# Side-chain preferences of a minibinder against an Aha1-like domain

The target is the Activator of Hsp90 ATPase homologue 1/2-like C-terminal domain-containing protein from Verrucomicrobiota.

Target sequence: MSQTQDHSTEIISTRLFAASRDRIFAAFSDPRQLAQWWGPKGFTNTFDEFDFRPGGDWKFTMHGPDGKDYANHTRFIEIVPAERIVYEHVAPHFHMTITLADAGTGTHMTWCMQFPTAEMCENFKPICVPANEENFDRLEAFLG

Starting minibinder sequence: NYLVELTFDFLDMMLVLLIRKNKEDAKAEGSKKIKKRLEEMAERAKEKLAELRQANKEYRASQ

Here is the predicted structure of the unmutated complex.
């Protein structure tokens, strides 16, 4: 048996949302919306830069439930309205591909996190899988 | 070093999430083996972060 693909370097999370692709895309593209739902349960955000276009920087501070702050920097690579957002996490390096596909009147959203090595992916998977589910819960609640 | 600081902030955030998961699993009460395994993972992650921070500090001191 051969697994010659590098699926071992990806974390894939998907969920069916009742909202349309356009509504979900607005929740990403509007920083006032994005700041309300981005992150795992209990985290809030302050955006220092949010340049939502290919090559644009998204720099933000996540405020944890522990009272500590965590600096984050991503850079957008590709933005296809209502279809796809691709960004790189600057450090540690990984790519995120967010896809939105019609599912009747709702949307099938997929997040694919792609890591440089299988070891990094395996180390983060037990943490990122439940964190992504929490983030999806927050988006569903925001869309309300 | 900006990239190093971003990396440690991310890893510290991952550790917070791991610790929270351990607490939630312990509350489930059917999960003693799971709790012990998650605590071992959190302890190993703390040790690795401390090693990386020390190595970075020594590298910068050698410049």
């Amino acid at each position: 048996m051969s697994q010659t693909q590098d699926h071992s370097t990806e974390i894939i999370s998907t969920r069916l949302f009742a909202a349309s692709r356009d509504r979900i895309f607005a929740a990403f593209s509007d920083p006032r919306q994005l700041a309300q739902w981005w992150g795992p349960k209990g985290f809030t955000n302050t955006f220092d830069e949010f340049d939502f276009r290919p090559g644009g920087d998204w720099k933000f501070t996540m405020h944890g439930p522990d009272g500590k702050d965590y600096a984050n920097h991503t850079r957008f690579i590709e933005i296809v309205p209502a279809e796809r957002i691709v960004y790189e996490h600057v450090a540690p390096h990984f790519h995120m591909t967010i896809t939105l596909a019609d599912a009747g009147t709702g949307t099938h959203m997929t997040w694919c996190m792609q890591f440089p090595t299988a070891e990094m992916c395996e180390n983060f998977k037990p943490i990122c899988v439940p964190a992504n589910e929490e983030n999806f819960d927050r988006l569903e609640a925001f869309l309300g | 070093n900006y990239l190093v600081e971003l990396t440690f902030d991310f890893l510290d955030m991952m550790l917070v999430l791991l610790i929270r998961k351990n607490k939630e699993d312990a509350k489930a009460e059917g999960s003693k083996k799971i709790k012990k395994r998650l605590e071992e993972m959190a302890e190993r992650a703390k040790e690795k972060l401390a090693e990386l921070r020390q190595a970075n500090k020594e590298y910068r001191a050698s410049q």

All structures and binding outcomes described here are predicted by computation rather than measured.

## The two ends of helix 1

If the starting binder is edited by L3F, K21F and A42V, it is predicted to bind more strongly. On helix 1, F3 adds the target's V90 to an existing contact with A91. Where the binder's K21 meets only target P130, F21 also covers I127, A131 and E134, a largely nonpolar patch that plausibly suits a ring. Position 42, on helix 2, has no lasting target contact either way. No mutation can be credited alone, and all three are carried forward.

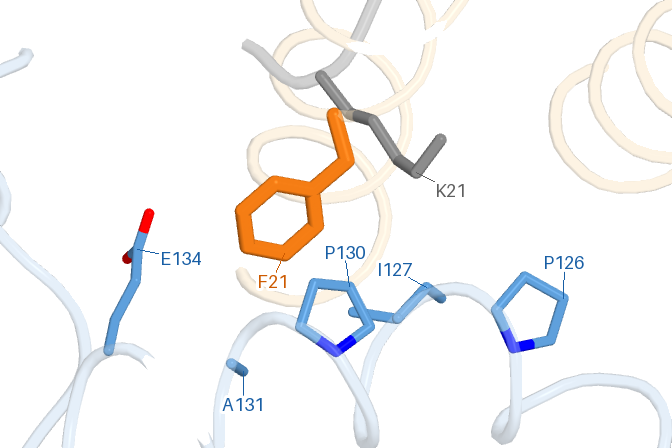
K21F beside target P126, I127, P130, A131 and E134, with the old side chain in gray, the new in orange and target residues in blue. These views use one predicted model apiece and draw its polar contacts as dashes; the discussion ignores those that don't recur across predictions.

Following F3I, M14W and R20Q, predicted binding is far weaker than in the best design so far. The binder's W14 adds target F124 to its contact with I127, but I3 only grazes target V90 and A91. Neutral Q20 also forfeits arginine's salt bridge to target E134 and hydrogen bond to the K41 backbone. Any of the three could contribute, and the variant is discarded.

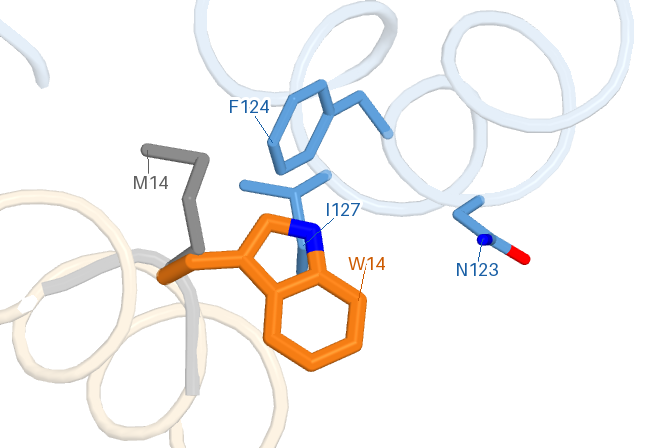
M14W beside target N123, F124 and I127.

The predicted effect of T7I on binding is roughly neutral. Threonine rests on the target's P92, and the larger, nonpolar isoleucine reaches A91 too. Elsewhere, the binder's R20 loses its backbone hydrogen bond. The extra packing brings no evident net benefit, so T7 stays.

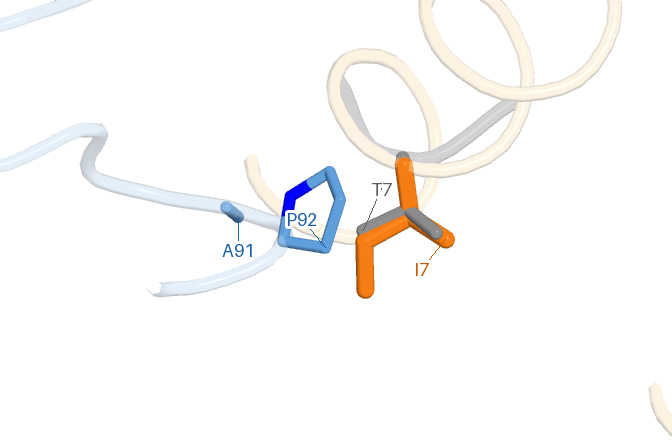
T7I beside target A91 and P92.

With R20F, F21W and R37M, affinity is expected to decrease sharply. The variant cannot be placed reliably on the target, so its contacts are unknown. The arginines it removes, R20 and R37, form salt bridges with target E134 and E122 respectively. Losing those charges while introducing adjacent bulky rings may be responsible. None of the mutations is kept.

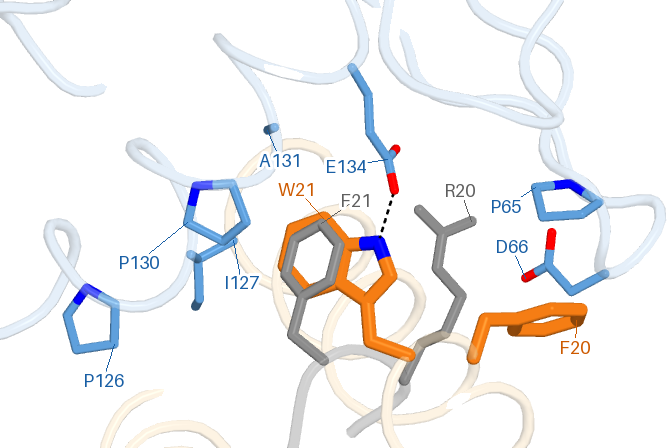
F21W and R20F with target P65, D66, P126, I127, P130, A131 and E134.

## Along the binding face of helix 1

The binder is altered by L6V, M13Y and M14I, and its modelled grip loosens. L6 lies against target A71, N72, H73, V90 and A91, a site the shorter valine hardly reaches. Meanwhile, Y13 gains target P40 and I14 gains target F124, each keeping methionine's contacts. An underfilled site at position 6 is a plausible but unisolated cause, and the variant is dropped.

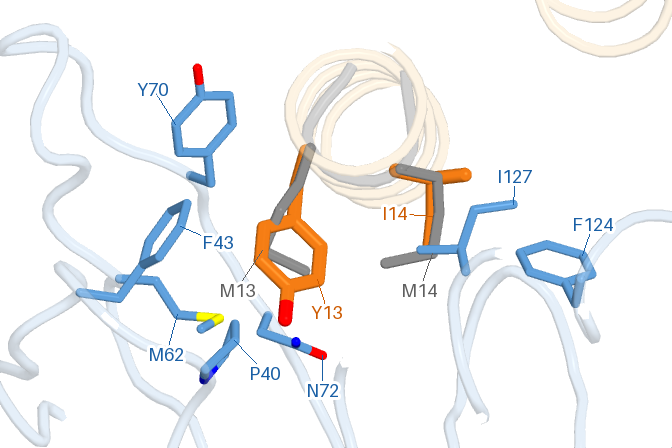
M13Y and M14I among target P40, F43, M62, Y70, N72, F124 and I127.

If the binder receives F3N, M13F and F21K, it is predicted to bind about as strongly as the best design so far, which is retained. N3 keeps only target A91, K21 keeps only target P130, and F13 exchanges target M62 for P40 while staying against F43 and Y70. Aromatic packing at position 13 may offset the losses, or the rings at 3 and 21 may matter less than their contacts suggest.

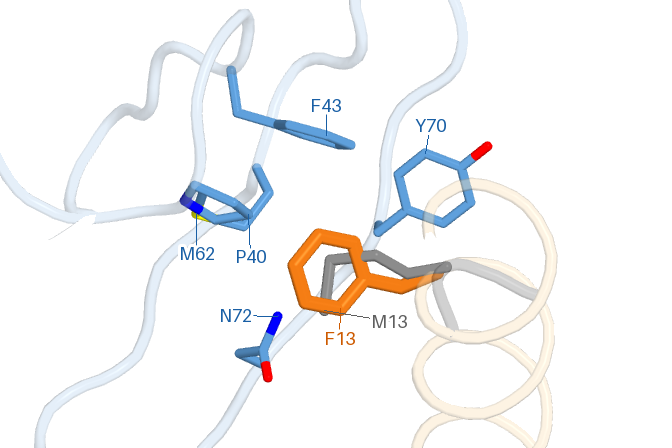
M13F among target P40, F43, M62, Y70 and N72.

Following Y2E, predicted binding is about as strong as before. Tyrosine hydrogen-bonds to the target's H73, whereas glutamate only brushes it. This bond at the tip of the helix therefore seems dispensable, although Y2 remains in the design.

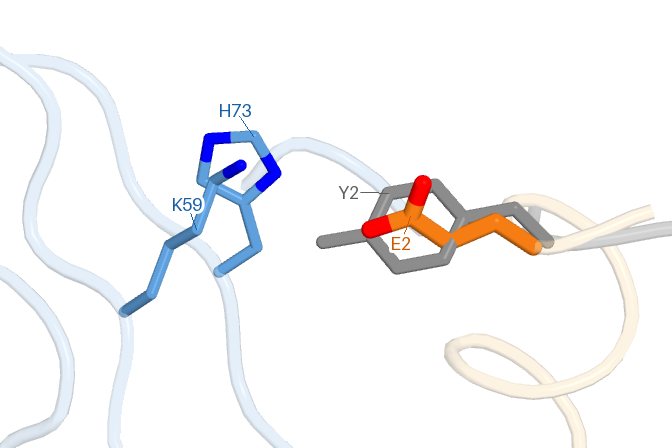
Y2E beside target K59 and H73.

The computed effect of L17W is detrimental. Leucine sits against target P40, F43 and I127; tryptophan extends to P130, A131 and E134 as well, hydrogen-bonding to the last. However, the binder's R20 loses its salt bridge to that glutamate, and F21 loses target I127 and A131. The large indole appears to gain contacts at its neighbours' expense, so leucine stays.

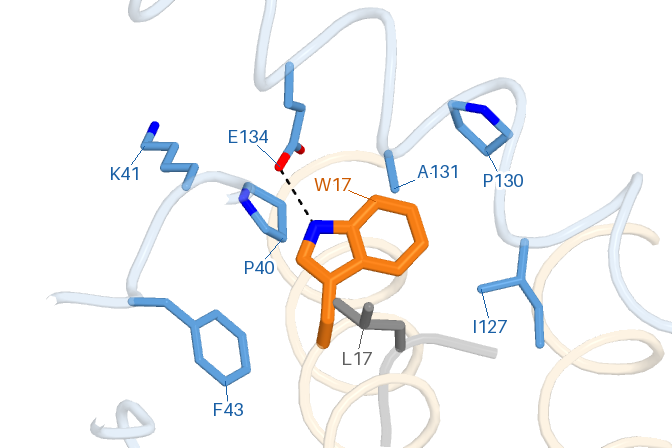
L17W among target P40, K41, F43, I127, P130, A131 and E134.

With F21H, affinity is expected to decrease. Histidine keeps target P130 and A131 and hydrogen-bonds to E134, but no longer covers I127. The new bond apparently fails to repay the lost nonpolar packing. Lysine is tolerated here in the earlier variant, though alongside mutations that may compensate. F21 is retained.

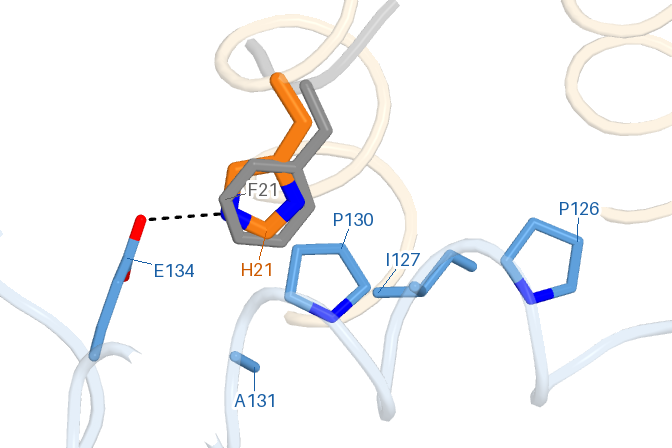
F21H beside target P126, I127, P130, A131 and E134.

The binder is altered by L6Q, D12L and R20K, which loosens its predicted grip. Of leucine's target partners, Q6 keeps only A71, while L12 scarcely meets target Y70, on which aspartate rests. K20 preserves both arginine's salt bridge and its backbone hydrogen bond. Suspicion thus falls on positions 6 and 12, particularly the polar amide in a site that leucine fills. The variant is set aside.

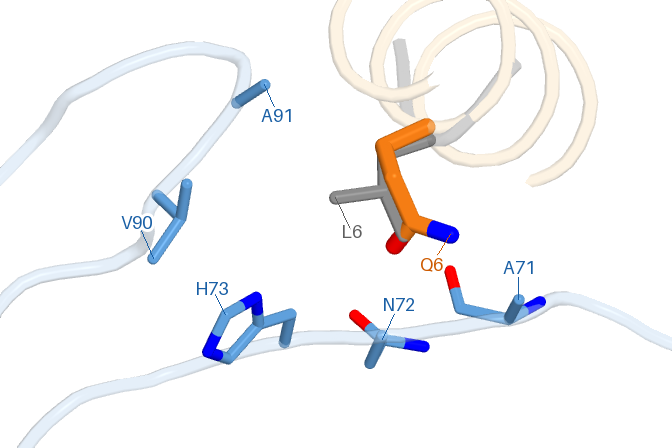
L6Q beside target A71, N72, H73, V90 and A91.

## Helix 2 and the rim of the interface

If the binder is edited by R37K, it is expected to bind about as strongly. Arginine pairs with the target's E122, whereas lysine pairs with E119, and the binder's D12 gains a salt bridge to target K68. This acidic rim seems to accept either positive side chain, and R37 stays.

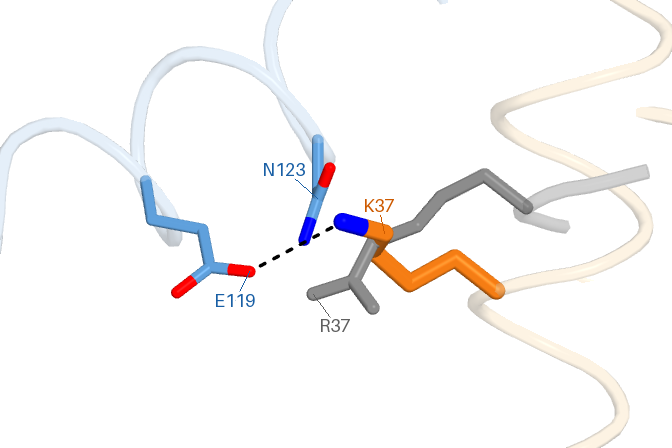
R37K near target E119 and N123, with the old binder laid onto the new pose.

Following N56H, the binder is predicted to bind more strongly. Neither side chain makes a persistent target contact. Elsewhere, the binder's D9 stops packing against target A71, and R20 loses its hydrogen bond to the target's K41 backbone. These contacts do not explain the improvement, but H56 is carried forward.

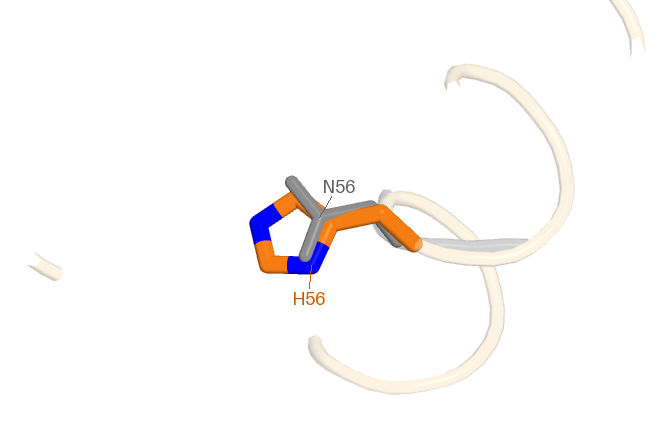
N56H, with the old binder laid onto the new pose and no target residue near enough to draw.

The predicted effect of M41R is strongly favorable. Methionine lies against the target's P126, while arginine has no stable partner on the target. Elsewhere, the binder's D12 gains a hydrogen bond to target Y70, and its R53 comes to rest on target K68. A charged residue at position 41 may favor a slightly different seating of the helices, although the contacts do not establish this. R41 joins the best design so far.

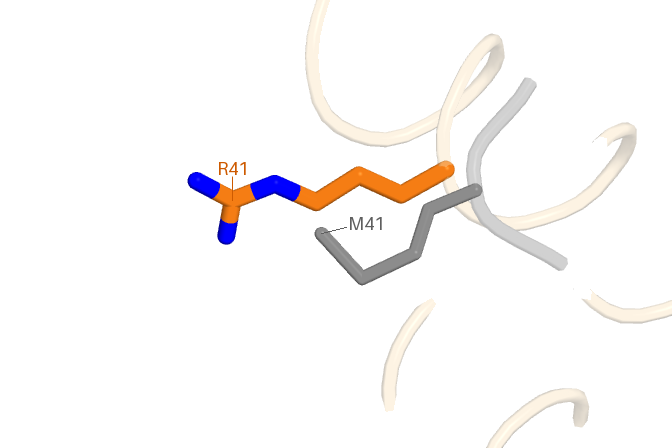
M41R, with the old binder laid onto the new pose and no target residue near enough to draw.

## Polar contacts and their nonpolar neighbours

With D12Y, L17I and L18Y, affinity is expected to fall below that of the best design so far. I17 and Y18 keep the target partners of the leucines they replace. Y12 still touches target Y70 but loses aspartate's hydrogen bond to it, and neither Y12 nor the binder's R53 packs against target K68. A small acidic residue may suit this lysine and tyrosine better, though position 12 is not tested alone. The variant is discarded.

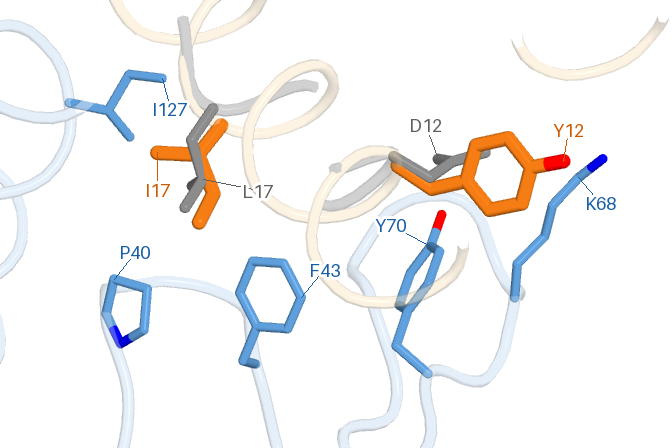
L17I and D12Y with target P40, F43, K68, Y70 and I127.

The binder is altered by R20N, and its modelled grip is thereby loosened. Short, neutral asparagine loses the salt bridge to the target's E134 and finds no lasting substitute. Because this mutation stands alone, it supports the inference that position 20 benefits from reach and positive charge. Arginine is kept.

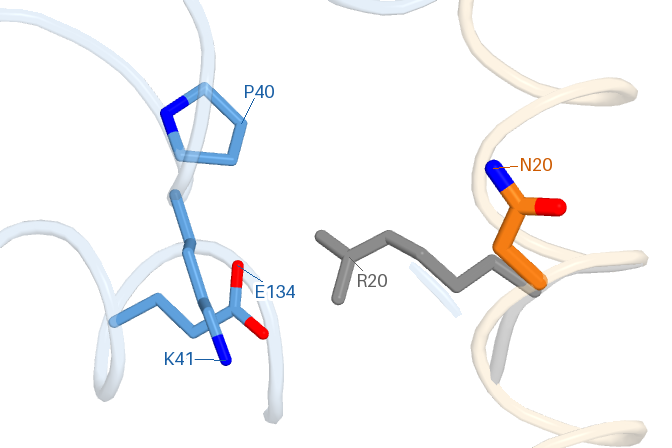
R20N near target P40, K41 and E134.

If the binder carries Y2Q, it is predicted to bind about as strongly as before. Glutamine gives up both the hydrogen bond and the packing that tyrosine makes with the target's H73. As with Y2E, that contact appears to contribute little, and the design is left unchanged.

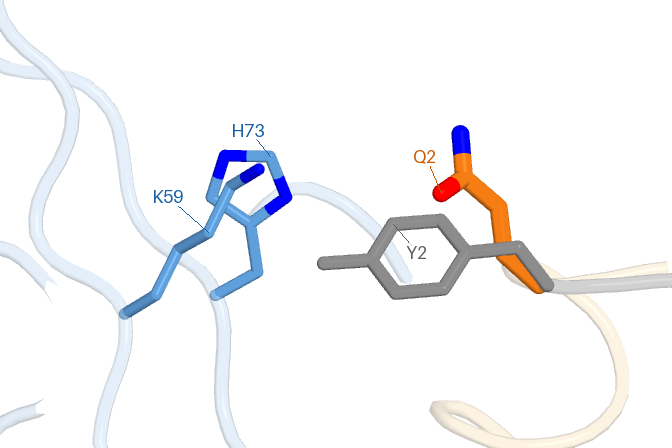
Y2Q near target K59 and H73.

Following L6M, L11F and R53V, the binder is predicted to bind more weakly. M6 holds target N72 and H73 but loses A71 and A91, while F11 adds target P92 to F124. V53 leaves target K68, ending both packing and a close approach of like charges, and the binder's D12 loses its hydrogen bond to target Y70. The losses seem to outweigh any gain, and the variant is dropped.

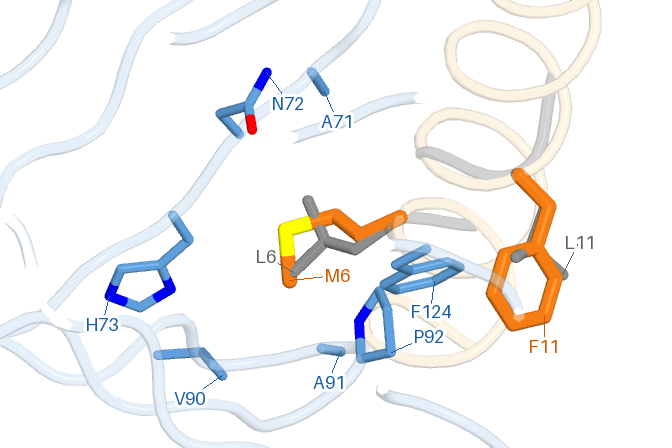
L6M and L11F with target A71, N72, H73, V90, A91, P92 and F124.

The computed effect of L6M, T7I and R53L is strongly detrimental. Here M6 keeps target H73 and A91 but loses A71 and N72, and I7 again adds target A91 to P92. L53 leaves target K68, and the binder's D12 again loses its hydrogen bond. Since T7I alone is neutral in an earlier design, flexible methionine replacing branched leucine, or the removal of R53, is the likelier cause, though the two cannot be separated. None is kept.

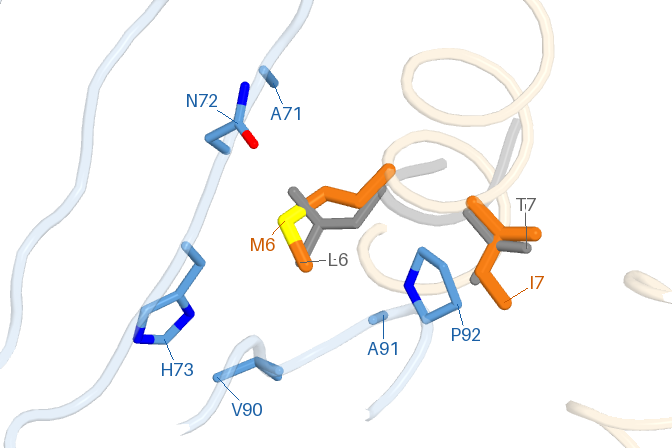
L6M and T7I with target A71, N72, H73, V90, A91 and P92.

## The interface as a whole

The best design overall carries L3F, K21F, M41R, A42V and N56H. It is predicted to bind far more strongly than the starting binder, through a confidently modelled interface.

Final sequence: NYFVELTFDFLDMMLVLLIRFNKEDAKAEGSKKIKKRLEERVERAKEKLAELRQAHKEYRASQ

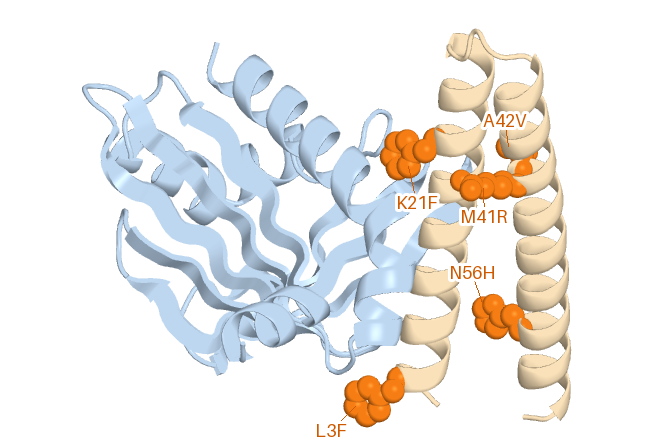
The final complex, with the target in pale blue, the binder in pale orange and side chains that differ from the start as orange spheres.

The predictions favor a largely nonpolar face on helix 1. Leucine appears best suited to binder position 6, against target A71, N72, H73 and A91, and to position 17, against target P40, F43 and I127. Phenylalanine is preferred to histidine at 21, over target I127, P130 and A131. The binder's F10, never varied, sits among target H89, P92, F94 and F124, while its M13 and M14 extend the nonpolar face.

Beside that face, the predictions favor a long, positive side chain at binder position 20 for target E134 and, less certainly, aspartate at 12 and arginine at 53 near target Y70 and K68. On helix 2, R41 and H56 improve predicted binding without lasting target contact. Binder positions 2, 7 and 37 tolerate the single mutations tried.

The predictions argue against tryptophan at 17 and against removing the charge at 20. Replacing the binder's L6, D12 or R53 also fares poorly, although always alongside other mutations. Added bulk is best avoided where it displaces a neighbour's packing or salt bridge.